The target is a DUF86 domain-containing protein, and the binder is a 116-residue nanobody (VHH). The starting design has no well-defined position on the target, so none of its contacts can be assigned with confidence.

Target sequence: MRKDPEVFLAHILESIDLIEGYSAGKTREEFVESRQLQDAIIRRIEIIGEAVKNLPEDFKRNHPEIAWQKVAGMRDVLIHQYFGVDLALTWDVIQSDIPDLKRYISRIREGRK

Starting design: QVQLQESGGGLVQPGGSLRLSCAASGDISSIKFLGWYRQSPGKQRELVATIFNDDSTFHVYSVKGRFTISRENAKNAWYLQMNSLKPEDTGVYYCHALLKDRSQSWGQGTQVTVSS

All structures and changes in binding described here are computed predictions, not measurements. Residues are numbered sequentially along each chain, not by an antibody scheme. Swaps are always in the binder, and each variant is built from and compared with the working design, the best one so far.

## Variant 1: positions 33 and 52

Phe33→His in CDR1 and Phe52→Arg in CDR2 replace two phenyl rings, neither with known partners, by more polar groups. The variant is inferior by the score. Its placement remains uncertain, so contacts offer no explanation.

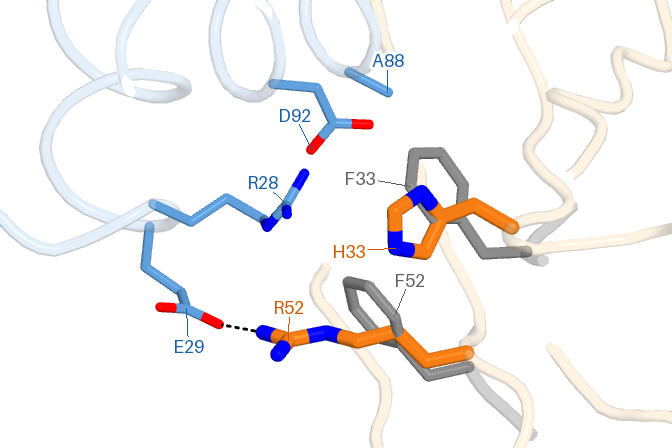
Phe33→His and Phe52→Arg near target Arg28, Glu29 and Asp92, with the old binder overlaid on the new pose, old side chains gray, new ones orange and target residues blue. Throughout, dashed lines are the polar contacts of just the one model drawn; some don't hold up in repeat predictions, and the text doesn't count them.

## Variant 2: positions 56 and 98

Ser56→Tyr in CDR2 and Leu98→Tyr in CDR3 add rings at two more positions without assigned contacts. Together they are expected to reduce affinity. The binder still finds no reliable pose, leaving the cause open.

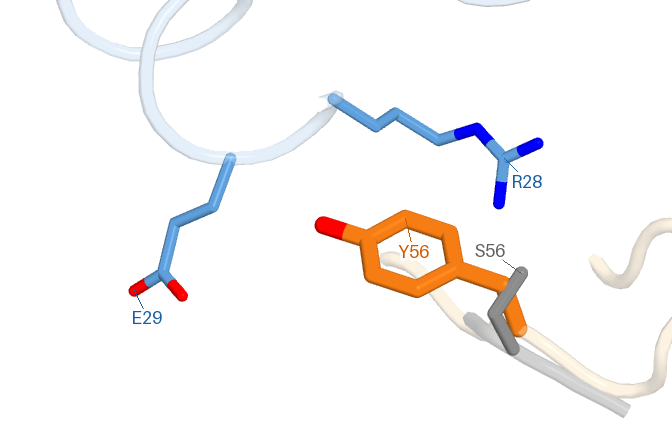
Ser56→Tyr near target Arg28 and Glu29, with the old binder overlaid on the new pose.

## Variant 3: position 104

Gln104→Tyr replaces a flexible CDR3 amide whose partners are likewise unknown. This swap is expected to enhance affinity and enters the working design. The binder now has a defined pose, with Tyr104 lying against the target's His80, Gln81 and Tyr82 and hydrogen bonding to the Gln81 backbone. A broad ring tipped with a hydroxyl probably suits this loop by offering both surface contact and a polar anchor.

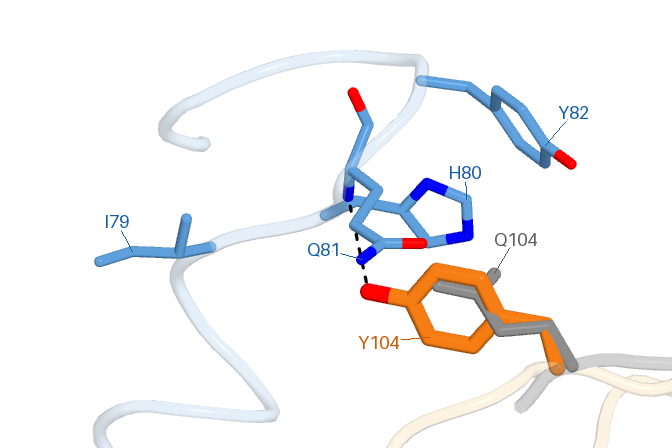
Gln104→Tyr beside target Ile79, His80, Gln81 and Tyr82.

## Variant 4: positions 33 and 58

Phe33→Ala removes a ring resting on target Asp76 and Val77. Phe58→Leu shrinks a CDR2 residue that touches target Lys70, Met74, Val77 and Val93. By the score the pair is superior, and both swaps are kept.

Ala33 makes no lasting contact, while Leu58 retains Lys70 and Val77. The binder's Thr50 now reaches Val77 and its Arg102 reaches Asp76. Less bulk may let these neighbors approach, but neither swap can be credited alone.

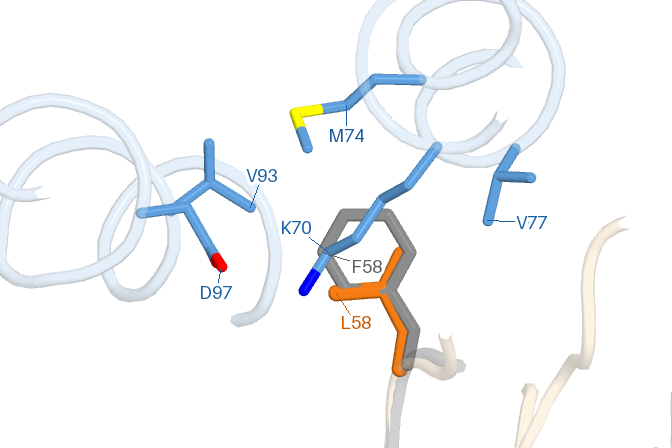
Phe58→Leu among target Lys70, Met74, Val77 and Val93.

## Variant 5: positions 56 and 104

Ser56→Ala takes the hydroxyl off a residue beside target Lys70, and Tyr104→His puts a smaller ring on the His80–Tyr82 loop. The result is inferior by the score.

Ala56 still meets Lys70, but His104 touches only His80. The binder's Thr50 and Leu58 both leave Val77, although its Leu47 gains Leu89 and its Asp54 bonds to the Lys70 backbone. Poorer coverage of the loop is a plausible cause, though the two swaps are not separated.

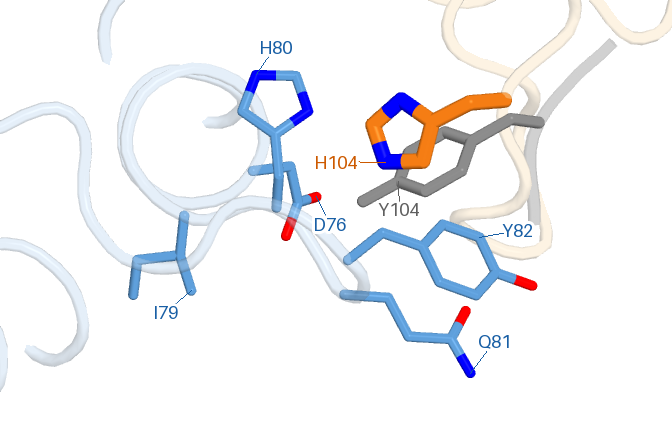
Tyr104→His beside target His80, Gln81 and Tyr82.

## Variant 6: position 52

Phe52→Glu puts a carboxylate in place of a ring that lies across target Gln69, Lys70, Gly73 and Val77. It is expected to reduce affinity sharply, and the pose becomes uncertain. Glycine has no side chain, so Gly73 probably leaves a flat patch on the helix that a ring covers well. Glutamate would cover it poorly and be costly to bury, even with a lysine nearby.

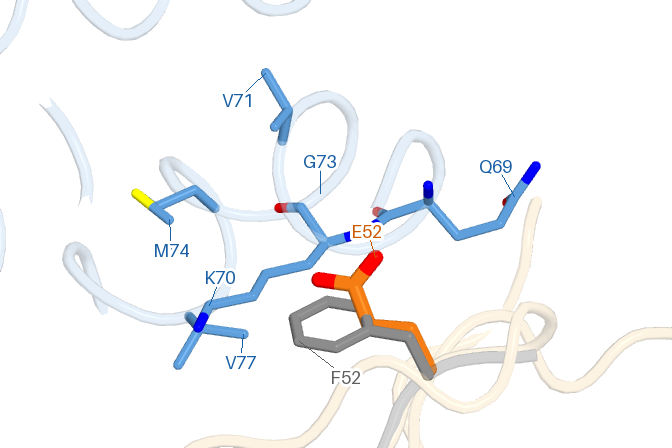
Phe52→Glu overlaid on the earlier pose, by target Gln69, Lys70, Gly73 and Val77.

## Variant 7: positions 54 and 104

Asp54→Ala removes a CDR2 side chain that touches target Gln69 and hydrogen bonds to the backbone of Trp68 and Gln69. Tyr104→Trp enlarges the ring on the His80–Tyr82 loop. This variant is far inferior by the score and has no dependable placement. Alanine cannot make aspartate's side-chain bonds and tryptophan lacks tyrosine's hydroxyl, so two polar anchors may be lost at once.

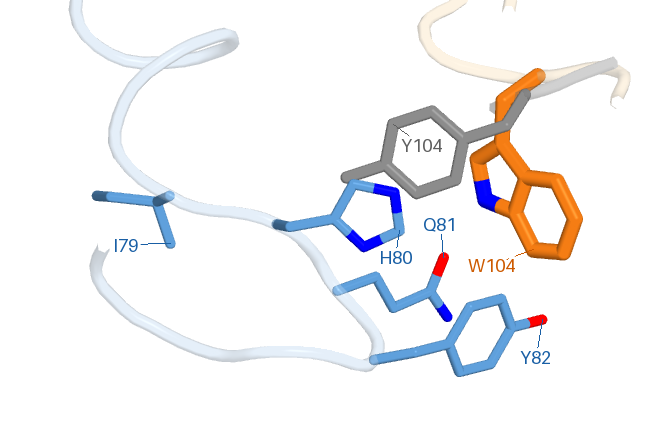
Tyr104→Trp overlaid on the earlier pose, by target His80, Gln81 and Tyr82.

## Variant 8: position 104

Tyr104→Gln restores the starting residue in place of the ring that spans target His80, Gln81 and Tyr82. The reversal is expected to reduce affinity.

Gln104 touches and hydrogen bonds to His80 only. In the binder's framework, Trp106 gains His80 while Tyr37 loses Phe83. A bond to His80 apparently cannot replace tyrosine's wider reach.

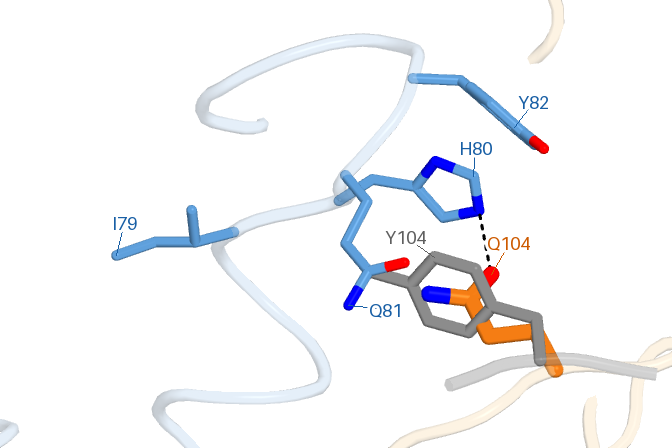
Tyr104→Gln beside target His80, Gln81 and Tyr82.

## Variant 9: position 104

Tyr104→Val exchanges the same ring, and its bond to the target's Gln81 backbone, for a short branched group. Valine is inferior by the score. It holds no consistent contact with the target, which suggests that a nonpolar side chain is of little use here if it cannot reach the loop.

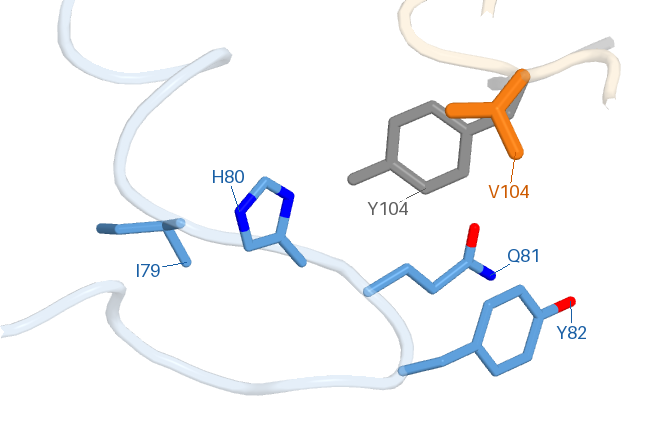
Tyr104→Val near target His80, Gln81 and Tyr82.

## Variant 10: positions 58 and 104

Leu58→Ile shifts the branch point of a residue touching target Lys70 and Val77, and Tyr104→Pro removes the aromatic ring from the His80–Tyr82 loop. The combination is expected to reduce affinity.

Ile58 keeps both partners and adds Met74 and Leu89, though the binder's Thr50 leaves Val77. Pro104 only grazes Gln81 and Tyr82. Since every earlier replacement of this tyrosine also fell short, proline is the likelier cause.

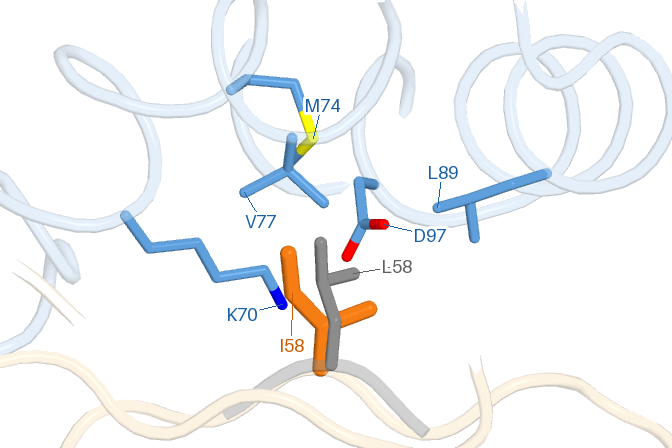
Leu58→Ile among target Lys70, Met74, Val77 and Leu89.

## Variant 11: position 56

Ser56→Lys places a long, positive side chain where a small one touches target Lys70. The score rates it far inferior, and the binder can no longer be placed with confidence. Repulsion between the lysines, crowding, or both could be responsible.

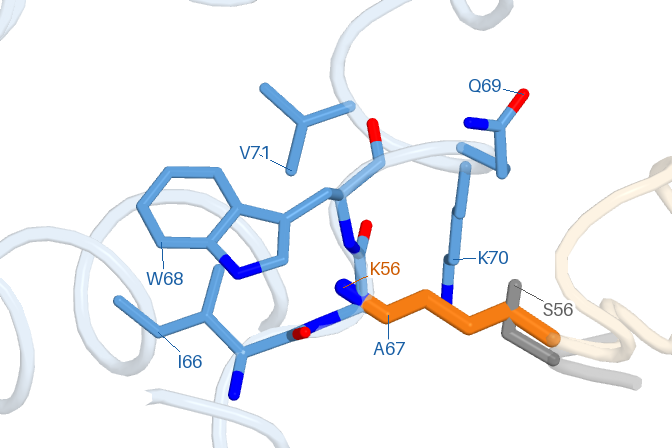
Ser56→Lys overlaid on the earlier pose, by target Trp68, Gln69 and Lys70.

## Variant 12: position 52

Phe52→Tyr adds just a hydroxyl to the ring covering target Gln69, Lys70, Gly73 and Val77. This is expected to reduce affinity greatly, and no clear pose survives. Being aromatic is evidently not enough: the site may have no room for the hydroxyl, or no partner for it once buried.

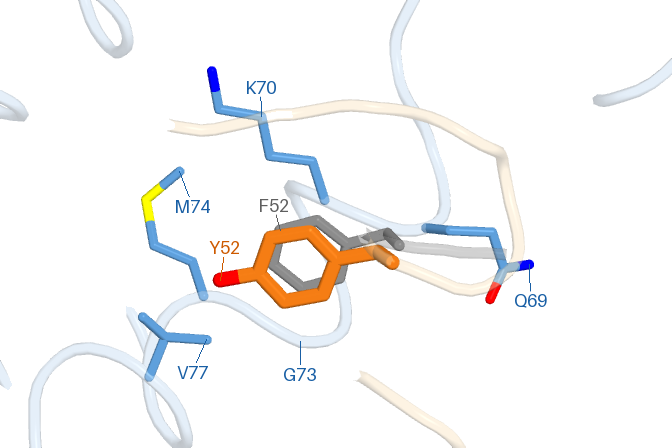
Phe52→Tyr overlaid on the earlier pose, by target Gln69, Lys70, Gly73 and Val77.

## Variant 13: position 98

Leu98→Phe enlarges a CDR3 residue in contact with target Asp76. The variant is superior by the score and becomes the working design.

Phe98 rests against Val77, a natural partner for a nonpolar ring. The binder's Arg102 leaves Asp76, and its Lys32 is no longer close to the like-charged target Lys53. Better nonpolar contact and less repulsion may both contribute.

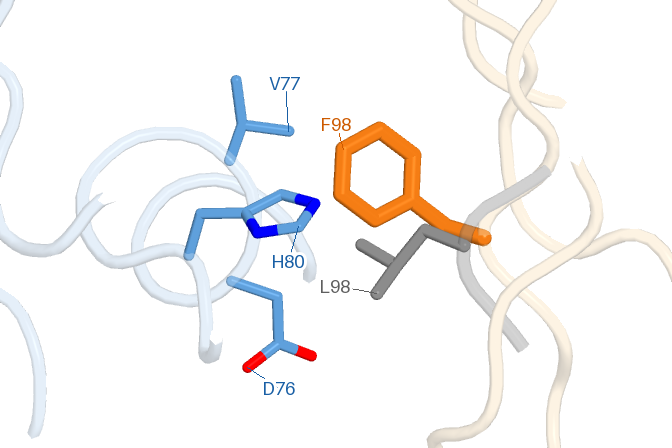
Leu98→Phe beside target Asp76, Val77 and His80.

## Variant 14: positions 33 and 58

Ala33→Phe restores the original ring at a position currently out of steady contact. Leu58→Ile alters the residue on target Lys70 and Val77. These swaps are expected to enhance affinity, and both carry forward.

Phe33 covers Asp76 and Val77 again, and Ile58 reaches Lys70, Met74, Val77 and Leu89. The binder's Thr50 and Phe98 give up Val77, with Phe98 now on Asp76, and its Lys32 is back near target Lys53. Wider nonpolar coverage probably outweighs these costs, though each swap's share is unknown. The gain in variant 4 therefore need not mean that position 33 should be small.

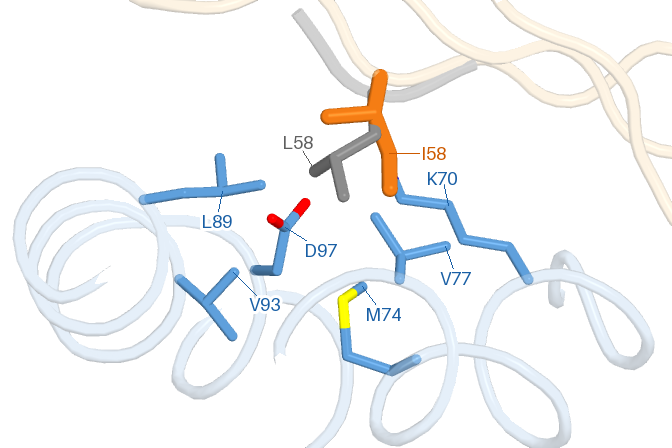
Leu58→Ile among target Lys70, Met74, Val77 and Leu89.

## Variant 15: positions 98 and 104

Phe98→Leu shrinks the residue on target Asp76, while Tyr104→Trp changes the ring spanning His80 to Tyr82. By the score, this pairing is inferior.

Leu98 keeps Asp76, and the binder's His96 now leans on His80. Trp104, despite its size, touches only His80, and either swap may contribute to the loss. The pose survives with tryptophan here, hinting that Asp54→Ala mattered in variant 7, although the backgrounds differ.

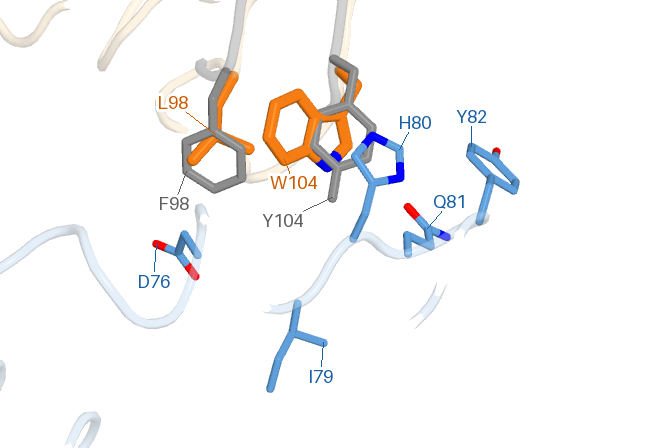
Phe98→Leu and Tyr104→Trp beside target Asp76, His80, Gln81 and Tyr82.

## Variant 16: positions 52 and 104

Phe52→Val removes the ring over target Gly73 and its neighbors. Tyr104→Phe drops the hydroxyl from the residue bonded to the target's Gln81 backbone. The two are expected to reduce affinity severely, and the pose is lost. Earlier single swaps at 52 had the same effect, so valine could account for it, and the hydroxyl's own worth stays unresolved.

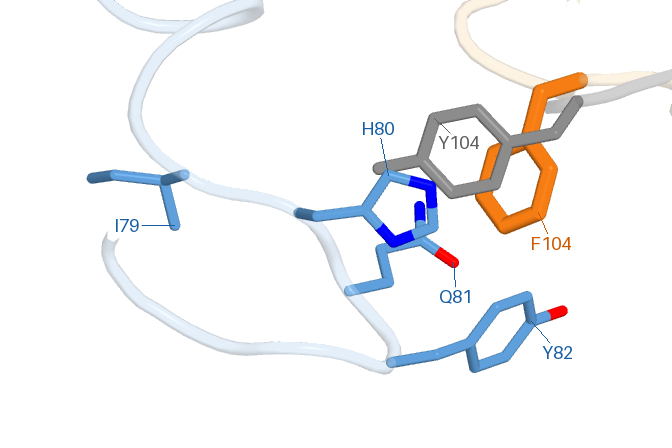
Tyr104→Phe overlaid on the earlier pose, by target His80, Gln81 and Tyr82.

## Variant 17: positions 98 and 104

Phe98→Leu again trims the residue against target Asp76, this time with Tyr104→Glu putting an acid on the His80–Tyr82 loop. The variant comes out inferior by the score.

Leu98 stays on Asp76. Glu104 touches and hydrogen bonds to His80, while the binder's His96 loses its own bond to that residue. Glutamate seems to trade one bond for another while leaving Gln81 and Tyr82 uncovered, and undoing Phe98 may add to the cost.

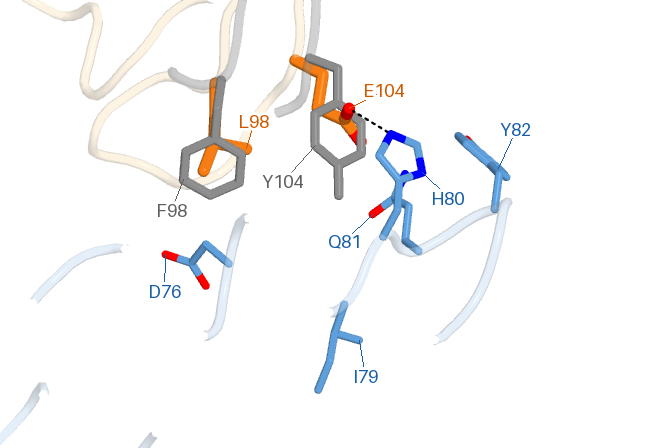
Phe98→Leu and Tyr104→Glu beside target Asp76, His80, Gln81 and Tyr82.

## Variant 18: position 52

Phe52→Leu keeps a nonpolar side chain against target Gln69, Lys70, Gly73 and Val77, but gives up the ring. It is expected to reduce affinity by a wide margin, leaving the binder without a settled position. Together with the glutamate and tyrosine results, this suggests the site needs phenylalanine's flat shape as well as its nonpolar character.

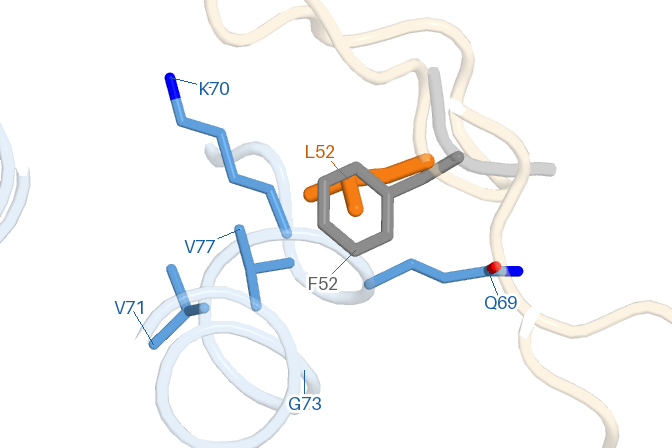
Phe52→Leu overlaid on the earlier pose, by target Gln69, Lys70, Gly73 and Val77.

## The final design and what the target wants

The best design overall is variant 14, which differs from the start by Phe58→Ile, Leu98→Phe and Gln104→Tyr. It is far superior to the start by the score, and its interface is predicted with confidence.

Final design: QVQLQESGGGLVQPGGSLRLSCAASGDISSIKFLGWYRQSPGKQRELVATIFNDDSTIHVYSVKGRFTISRENAKNAWYLQMNSLKPEDTGVYYCHAFLKDRSYSWGQGTQVTVSS

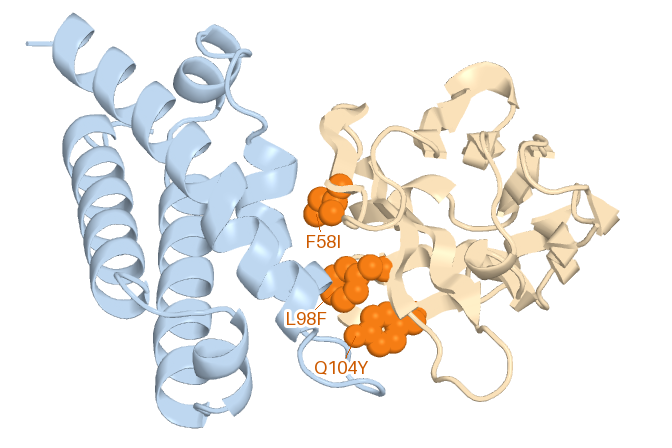
The whole final complex, with the target pale blue, the binder pale orange and side chains that differ from the start as orange spheres.

On the target's helical surface from Gln69 to Val77, the predictions favor nonpolar cover. Phe52 over Gly73 is the least tolerant position tested. Ile58 extends the cover to Met74 and Leu89, with Phe33 on Asp76 and Val77 and Phe98 on Asp76, though the support for Phe33 and Ile58 comes from a paired swap. Polar contacts border this patch: the binder's Asn53 and Asp54 hydrogen bond to Gln69, its Thr57 backbone bonds to Lys70, and its Lys32 forms a salt bridge with Asp76 despite sitting near target Lys53.

On the target's His80–Phe83 loop, the predictions favor tyrosine at 104, which spans three residues and bonds to the backbone. The binder's His96 hydrogen bonds to His80, and its framework residues Tyr37, Arg45 and Trp106 gather around Phe83.

The predictions argue against replacing Phe52, even with tyrosine or leucine, against a long positive residue at 56 beside target Lys70, and against side chains at 104 that cover less of the loop. More tentatively, they also argue against removing Asp54.